Q: Which surface does this nanobody cover on its target, an archaeal Nmd3 N-terminal domain-containing protein?

The target is: MIYTNSRSYEGILQIRPNNQEVLDYVKREIEKAGHVFITREIIKKFGIDLYLTNKYFLVQLGRRLKQRFPGTTTQSRTLYKTSRLTSRQVYRTTICFRLKENFE

The starting binder is: QVQLQESGGGLVQAGGSLRLSCAASGGTFIVLSMGWFRQAPGKEREFVAASHFRTGNTYYADSVRGRFTISRDNAKNTVYLEMNSLKPEDTAVYYCAALIRRLGSGGSPRVNIFWGQGTQVTVSS

Predicted complex (target, then binder):
Amino acid sequence: MIYTNSRSYEGILQIRPNNQEVLDYVKREIEKAGHVFITREIIKKFGIDLYLTNKYFLVQLGRRLKQRFPGTTTQSRTLYKTSRLTSRQVYRTTICFRLKENFE
Amino acid sequence: QVQLQESGGGLVQAGGSLRLSCAASGGTFIVLSMGWFRQAPGKEREFVAASHFRTGNTYYADSVRGRFTISRDNAKNTVYLEMNSLKPEDTAVYYCAALIRRLGSGGSPRVNIFWGQGTQVTVSS
């Protein structure tokens, strides 16, 4: 098989806890953008992870989440590889949005 | 069940052109956007181009900007990729991707990504 679903992403949005209103907002923003795809979606009681194909959009989405909902974000970057052609380091970016408890 | 069907791949000499097509079918749905990704041997799948179906806005990876043109046909749920000035570096399997909202099921509408099986593009020196 030629697919590897986790290999086509540039970043992960984590939503904590699992909240349908936040997820619905995120999906509407992806729809509006038109160039960003969700390649993997993990939905658990403790939270939601969305694997996205564009890390710059992911960072902007984190900012929009803080403007729309009460909560905080944390950002982390994981070194994925070093390019042989350019010697540049390639990172996967994770934004974790934590919704405030009293918004449930 | 939604399916994506790519066509138009093949072998072409460097500097040549190809036109890819991808059509979505199966069931009741709205296409929100469609685009192309590609994967060369030993490399990760990378974004190539996308078209927003409502607005017609287009987006391109830097490596193809100015050489590739994406377009859509809303009535046929079809996206096209015109590839010009092809280089050996463009050799890859090209995958169609679509963001689709399914209709007619109970509960909230769902937006899902669907992938085609891929079409080979080979650019020879």
């Amino acid at each position: 098989m030629i697919y590897t679903n986790s290999r086509s992403y540039e970043g992960i949005l984590q939503i904590r806890p699992n909240n349908q209103e936040v997820l619905d907002y995120v999906k509407r923003e992806i729809e509006k953008a038109g160039h960003v795809f969700i390649t993997r979606e993990i939905i658990k009681k403790f939270g939601i992870d969305l694997y996205l194909t564009n890390k710059y959009f992911l960072v902007q989405l984190g900012r929009r989440l803080k403007q729309r909902f009460p909560g905080t974000t944390t950002q982390s970057r994981t070194l994925y590889k070093t390019s042989r052609l350019t010697s540049r380091q390639v990172y996967r970016t994770t934004i974790c949005f934590r919704l405030k408890e009293n918004f449930e | 069940q939604v399916q994506l069907q790519e066509s138009g791949g093949g072998l072409v000499q460097a500097g040549g052109s190809l036109r890819l097509s991808c059509a979505a079918s199966g069931g009741t749905f709205i296409v929100l956007s469609m685009g192309w990704f590609r994967q060369a041997p030993g490399k990760e799948r990378e974004f190539v181009a996308a078209s927003h179906f409502r607005t017609g806005n287009t987006y391109y990876a830097d490596s193809v900007r100015g050489r590739f043109t994406i377009s859509r046909d809303n009535a046929k749920n079809t996206v096209y990729l015109e590839m010009n000035s092809l280089k050996p570096e463009d050799t890859a399997v090209y995958y169609c991707a679509a963001l689709i909202r399914r209709l007619g099921s109970g509960g909230s509408p769902r937006v899902n990504i669907f992938w085609g099986q891929g079409t080979q593009v080979t650019v020879s020196s």

A: The site spans a helix, the following loop and nearby strands, though the starting binder has no reliable placement. All structures and binding changes here are computed predictions, not laboratory measurements.

Q: With that binder as the baseline, L32's contacts are unknown. Does the L32T mutant, in CDR1, gain or lose affinity?

A: It gains predicted affinity and becomes the baseline. Threonine lies against target E31 and hydrogen-bonds to it, probably suiting that acid better than leucine.

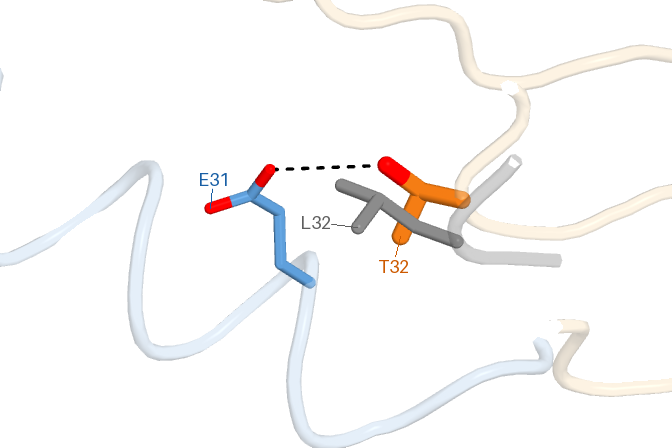
L32T beside target E31, with the old side chain gray, the new one orange and the target blue. Throughout, dashed lines are the polar contacts of just the one model drawn; a bond that most other predictions lack is treated as absent in the text.

Q: In CDR2, H52 hydrogen-bonds to target E31's backbone and touches G34. Would H52Y tighten or loosen the grip?

A: Loosen it greatly, by prediction, so histidine stays. No dependable pose emerges; the larger ring may fit poorly in this baseline.

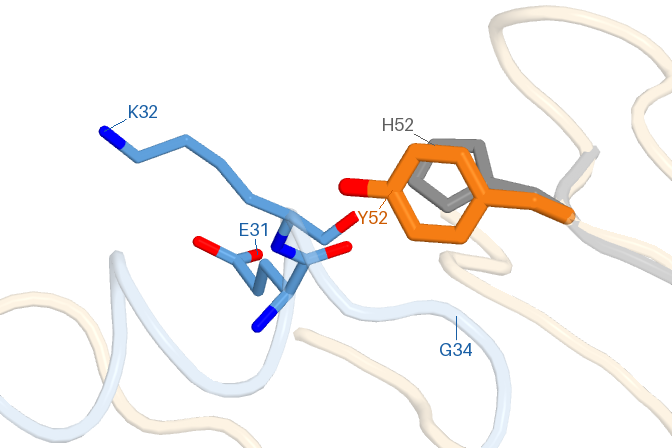
H52Y laid onto the earlier pose, near target E31, K32 and G34.

Q: In CDR3, A98 grazes target F37. Is A98I likely to make the binder stickier?

A: No, predicted binding is about unchanged, and alanine stays. Isoleucine still only grazes the ring, while the pose shifts and binder V111 loses its backbone hydrogen bond to target K27.

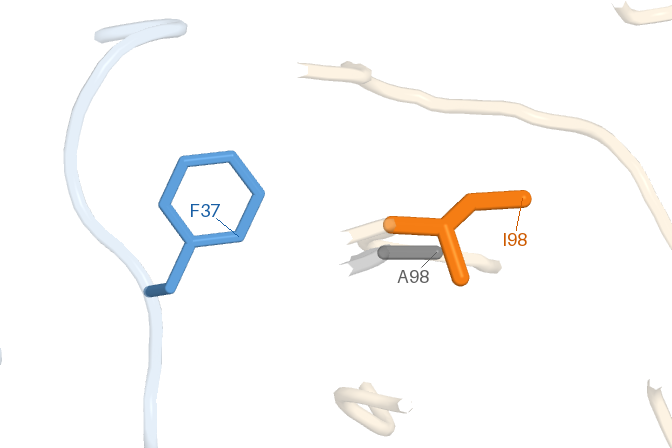
A98I beside target F37.

Q: Does A98H, at that same light contact, gain or lose affinity?

A: It loses much predicted affinity and is dropped. Its placement is uncertain; a polar ring may be hard to accommodate here.

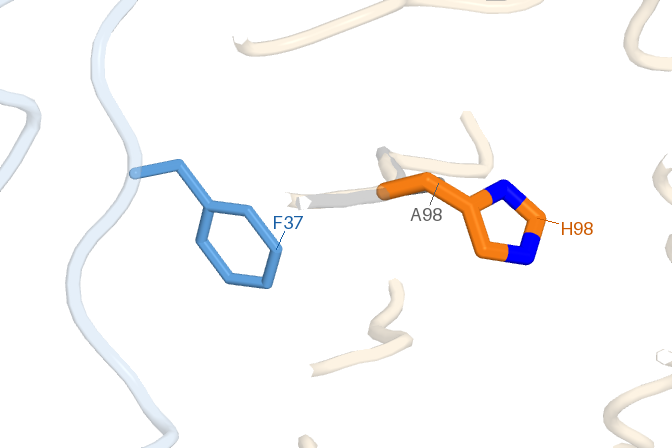
A98H laid onto the earlier pose, near target F37.

Q: V111 in CDR3 touches target E31 and makes that backbone bond to K27. Would V111K tighten or loosen the grip?

A: The modelled grip loosens sharply, so lysine is rejected. No clear pose remains, suggesting that a long, charged chain cannot replace valine's compact packing.

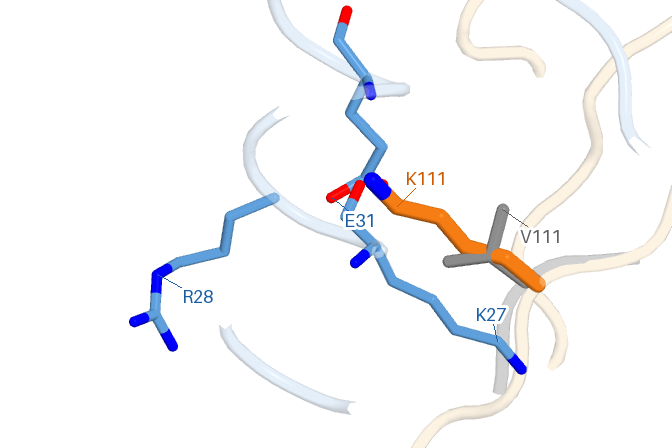
V111K laid onto the earlier pose, near target K27, R28 and E31.

Q: Binder H52 and V111 both meet target E31, while CDR3's I113 rests on target F37 and I38. Are H52Y, V111I and I113T together likely to make it stickier?

A: Yes, it is predicted stickier, and all three enter the baseline. Y52 touches target G34 without histidine's hydrogen bond, I111 adds packing on target K27, and T113 keeps its packing while hydrogen-bonding to target I38's backbone. Binder E44 gains a salt bridge with target K81. The CDR3 edits may offset H52Y, but neither can be credited alone.

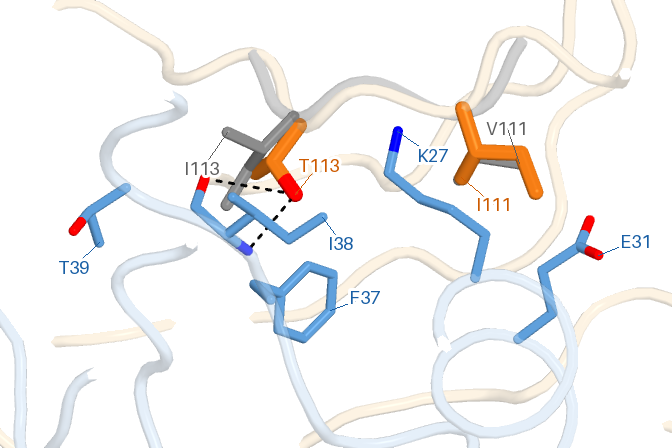
V111I and I113T with target K27, E31, F37, I38 and T39.

Q: L99 in CDR3 lies against target I30, E31 and F37. Does L99T gain or lose affinity?

A: It gains substantially in predicted affinity and becomes the baseline. The pose shifts, with T99 touching only target E31. Binder I111 reaches target R28, and binder W115 hydrogen-bonds to target I38's backbone. Binder T32 loses its hydrogen bond, and S33 and Y59 lose packing on target F37 and G34 respectively. The smaller side chain may let the whole interface settle better.

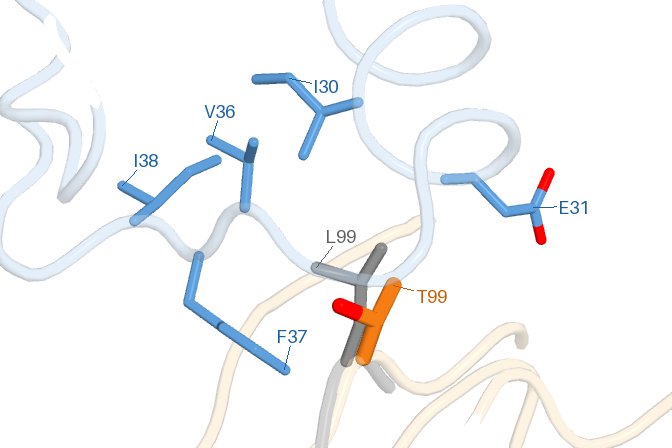
L99T with target I30, E31, V36, F37 and I38.

Q: S51 in CDR2 just brushes target G34. Would S51A tighten or loosen the grip?

A: Neither, by prediction, so serine stays. Alanine makes no lasting contact, suggesting a minor position, although binder Q39 gains a hydrogen bond to target N5's backbone.

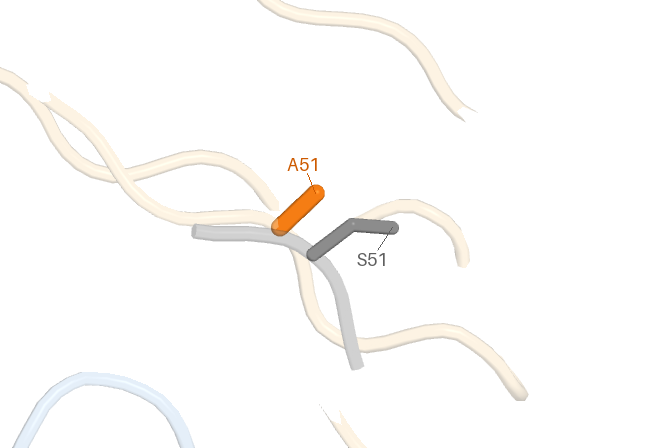
S51A, with no target residue close enough to draw.

Q: A97 in CDR3 sits against target F37. Is A97G likely to make the binder stickier?

A: No, it is predicted less sticky, and alanine stays. Glycine hardly reaches the ring, so the methyl probably supplies useful hydrophobic contact.

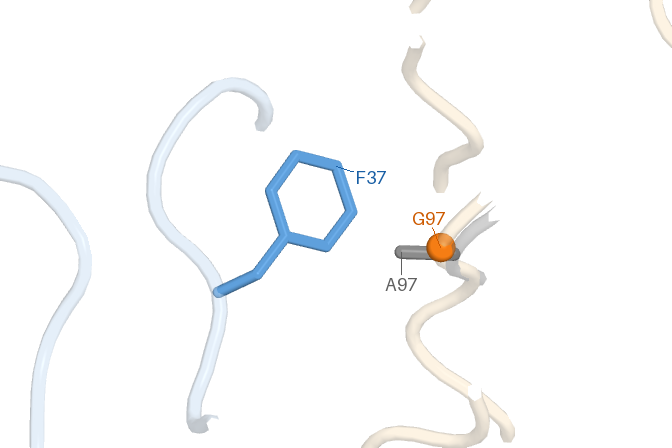
A97G beside target F37.

Q: Binder I111 lies across target K27, R28 and E31. Does I111W gain or lose affinity?

A: Predicted affinity falls steeply, so isoleucine stays. In a different pose, tryptophan also touches target D24 and hydrogen-bonds to E31, but the backbone bond to K27 disappears. Its bulk probably forces a poorer arrangement.

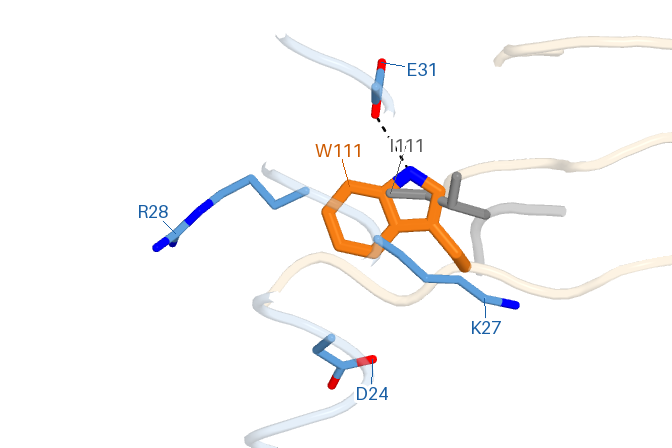
I111W with target D24, K27, R28 and E31.

Q: Binder S33 hydrogen-bonds to target G34's backbone, Y52 now touches target K32, and A97 meets target F37. Would S33E, Y52L and A97M together tighten or loosen the grip?

A: Loosen it severely, by prediction, and none is kept. Without a trustworthy pose, no single edit can be blamed, though enlarging two small residues could crowd the interface.

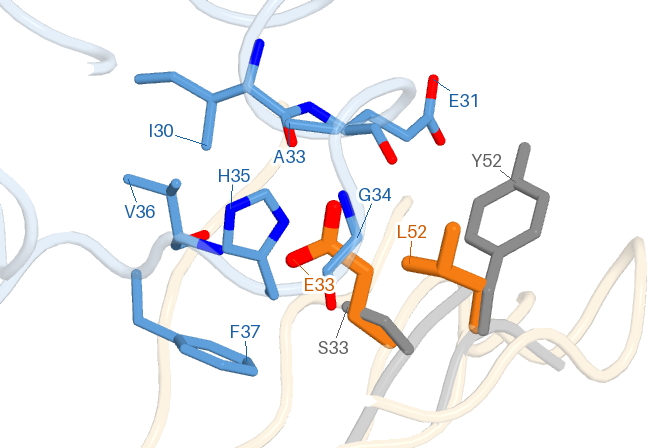
Y52L and S33E laid onto the earlier pose, near target E31, G34, H35 and F37.

Q: Binder Y59 touches target H35, P109 skims target R28, and I111 lies along the helix. Are Y59M, P109I and I111L likely to make it stickier?

A: No, it is predicted far less sticky, so the baseline stands. M59 keeps target H35, and I109 packs against target R28, which L111 no longer reaches. The pose shifts, possibly at real cost: binder T99 leaves target E31, and binder N112 loses its hydrogen bond to target E41.

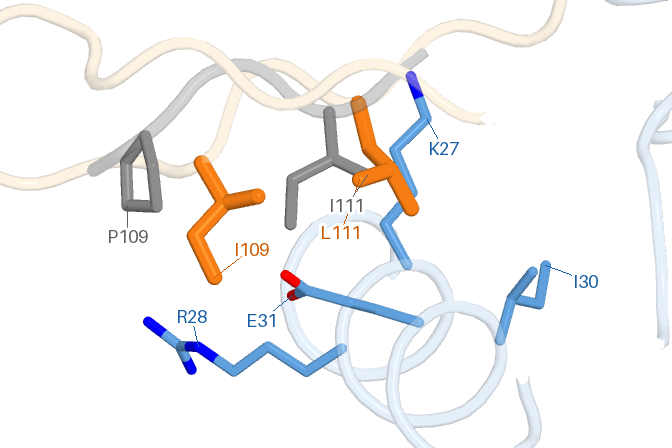
I111L and P109I with target K27, R28, I30 and E31.

Q: T58 in CDR2 has no consistent target contact. Does T58K gain or lose affinity?

A: Neither; predicted affinity is about level, and threonine stays. Lysine finds no partner either, which probably explains it.

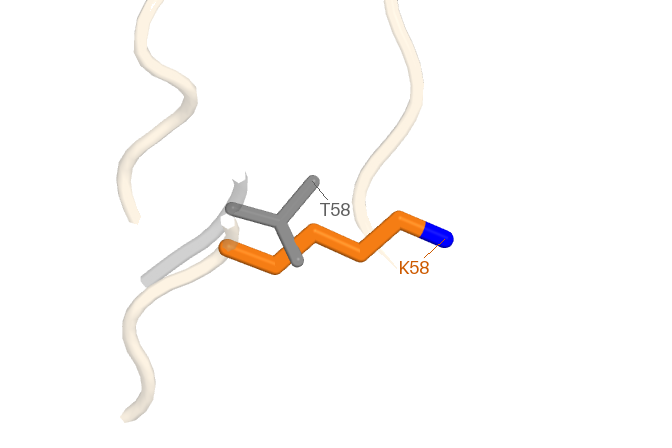
T58K, with no target residue close enough to draw.

Q: Back at binder I111, on the target helix, would I111Q tighten or loosen the grip?

A: The computed grip is far looser, so the edit is dropped. No convincing pose forms; polar glutamine probably cannot reproduce isoleucine's packing.

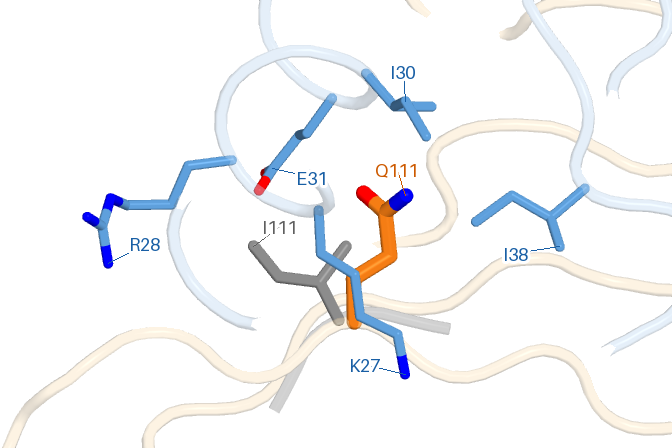
I111Q laid against target K27, R28, I30, E31 and I38.

Q: Binder A98 still only grazes target F37. Is A98V likely to make it stickier?

A: No, it is predicted less sticky, and alanine stays. Valine adds no packing, while binder T99 and N112 lose their contacts with target E31 and E41. Extra bulk may disturb CDR3 here, although an earlier baseline tolerates isoleucine.

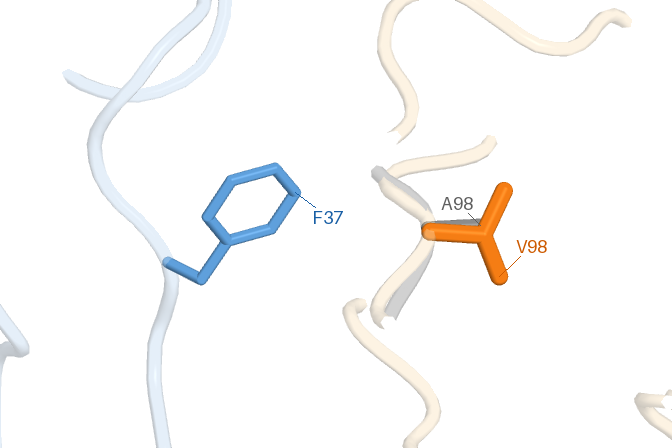
A98V beside target F37.

Q: Does I111L alone, where isoleucine touches target K27, R28 and E31, gain or lose affinity?

A: It loses heavily in predicted affinity and is discarded. Leucine keeps the backbone bond but misses target R28. The pose shifts, costing binder T99 its packing and N112 and T113 their hydrogen bonds. Since leucine is isoleucine's isomer, branching next to the backbone seems to matter.

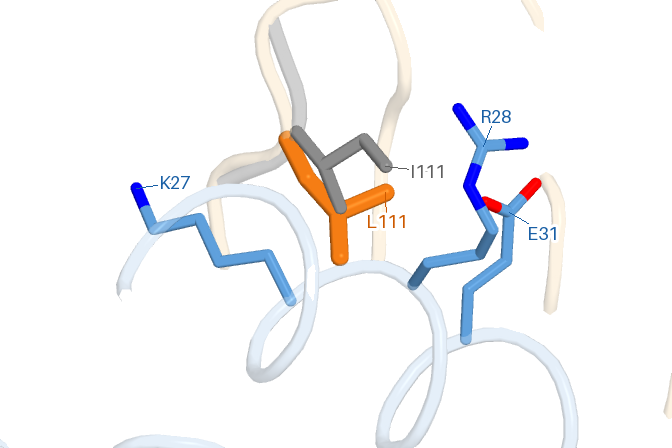
I111L with target K27, R28 and E31.

Q: S33 in CDR1 touches target G34 and bonds to its backbone. Would S33R tighten or loosen the grip?

A: Loosen it greatly, by prediction, so serine stays. In a different pose, arginine hydrogen-bonds to target V36's backbone and lies on target F37. It is probably too long for serine's place.

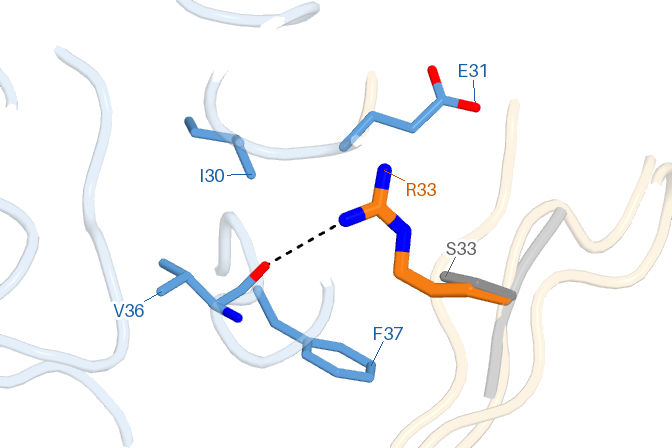
S33R with the old binder laid onto the new pose, near target I30, E31, V36 and F37.

Q: R101 in CDR3 forms a salt bridge with target E31 but sits near the target's like-charged R28. Is R101F likely to make the binder stickier?

A: No, it is predicted much less sticky, and arginine stays. Phenylalanine makes no stable contact, the pose shifts, and binder N112 loses its hydrogen bond. Binder Y52 and R54 engage target E31 instead, apparently without making up for the original bridge.

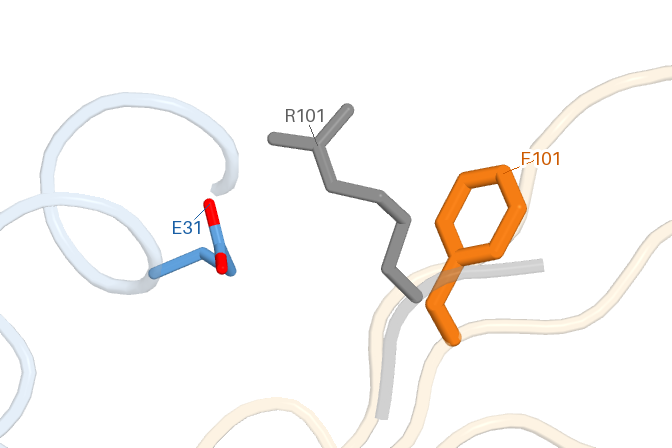
R101F beside target E31.

Q: Binder T58 still lacks a steady partner. Does T58E gain or lose affinity?

A: Neither, by prediction, so threonine stays. Glutamate also makes no lasting contact, while binder R45 moves from target S8 to R7. Charge at position 58 seems unimportant.

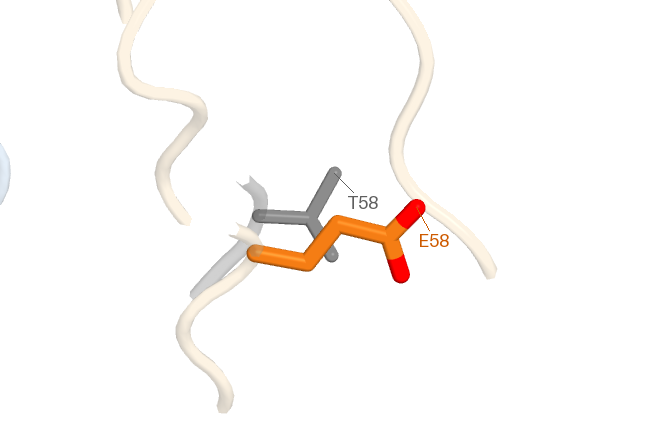
T58E, with no target residue close enough to draw.

Q: Which design is best overall?

A: The mutant carrying L32T, H52Y, L99T, V111I and I113T, which has a confidently modelled interface and far better predicted binding than the start.

Its sequence is: QVQLQESGGGLVQAGGSLRLSCAASGGTFIVTSMGWFRQAPGKEREFVAASYFRTGNTYYADSVRGRFTISRDNAKNTVYLEMNSLKPEDTAVYYCAATIRRLGSGGSPRINTFWGQGTQVTVSS

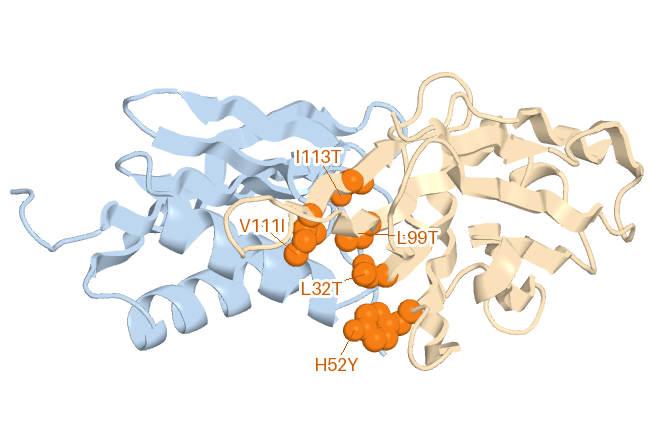
The final complex, target pale blue and binder pale orange, with side chains that differ from the start as orange spheres.

Q: What does this target want from a binder?

A: Along the target helix, the predictions favor compact, beta-branched residues: binder I111 across target K27, R28 and E31, and binder T32 and T99 against E31, with binder R101 supplying a salt bridge. The target loop at G34 suits the binder's small, hydrogen-bonding S33.

Around target F37, they favor packing from binder A50, A97, T113 and framework F37 and W115. Binder T113 and W115 also hydrogen-bond to target I38's backbone, and binder N112 to target E41.

They argue against leucine, tryptophan or long polar chains at binder position 111, added bulk at 33 or 98, glycine at 97, and giving up R101. Edits at 51 and 58, which scarcely meet the target, change little.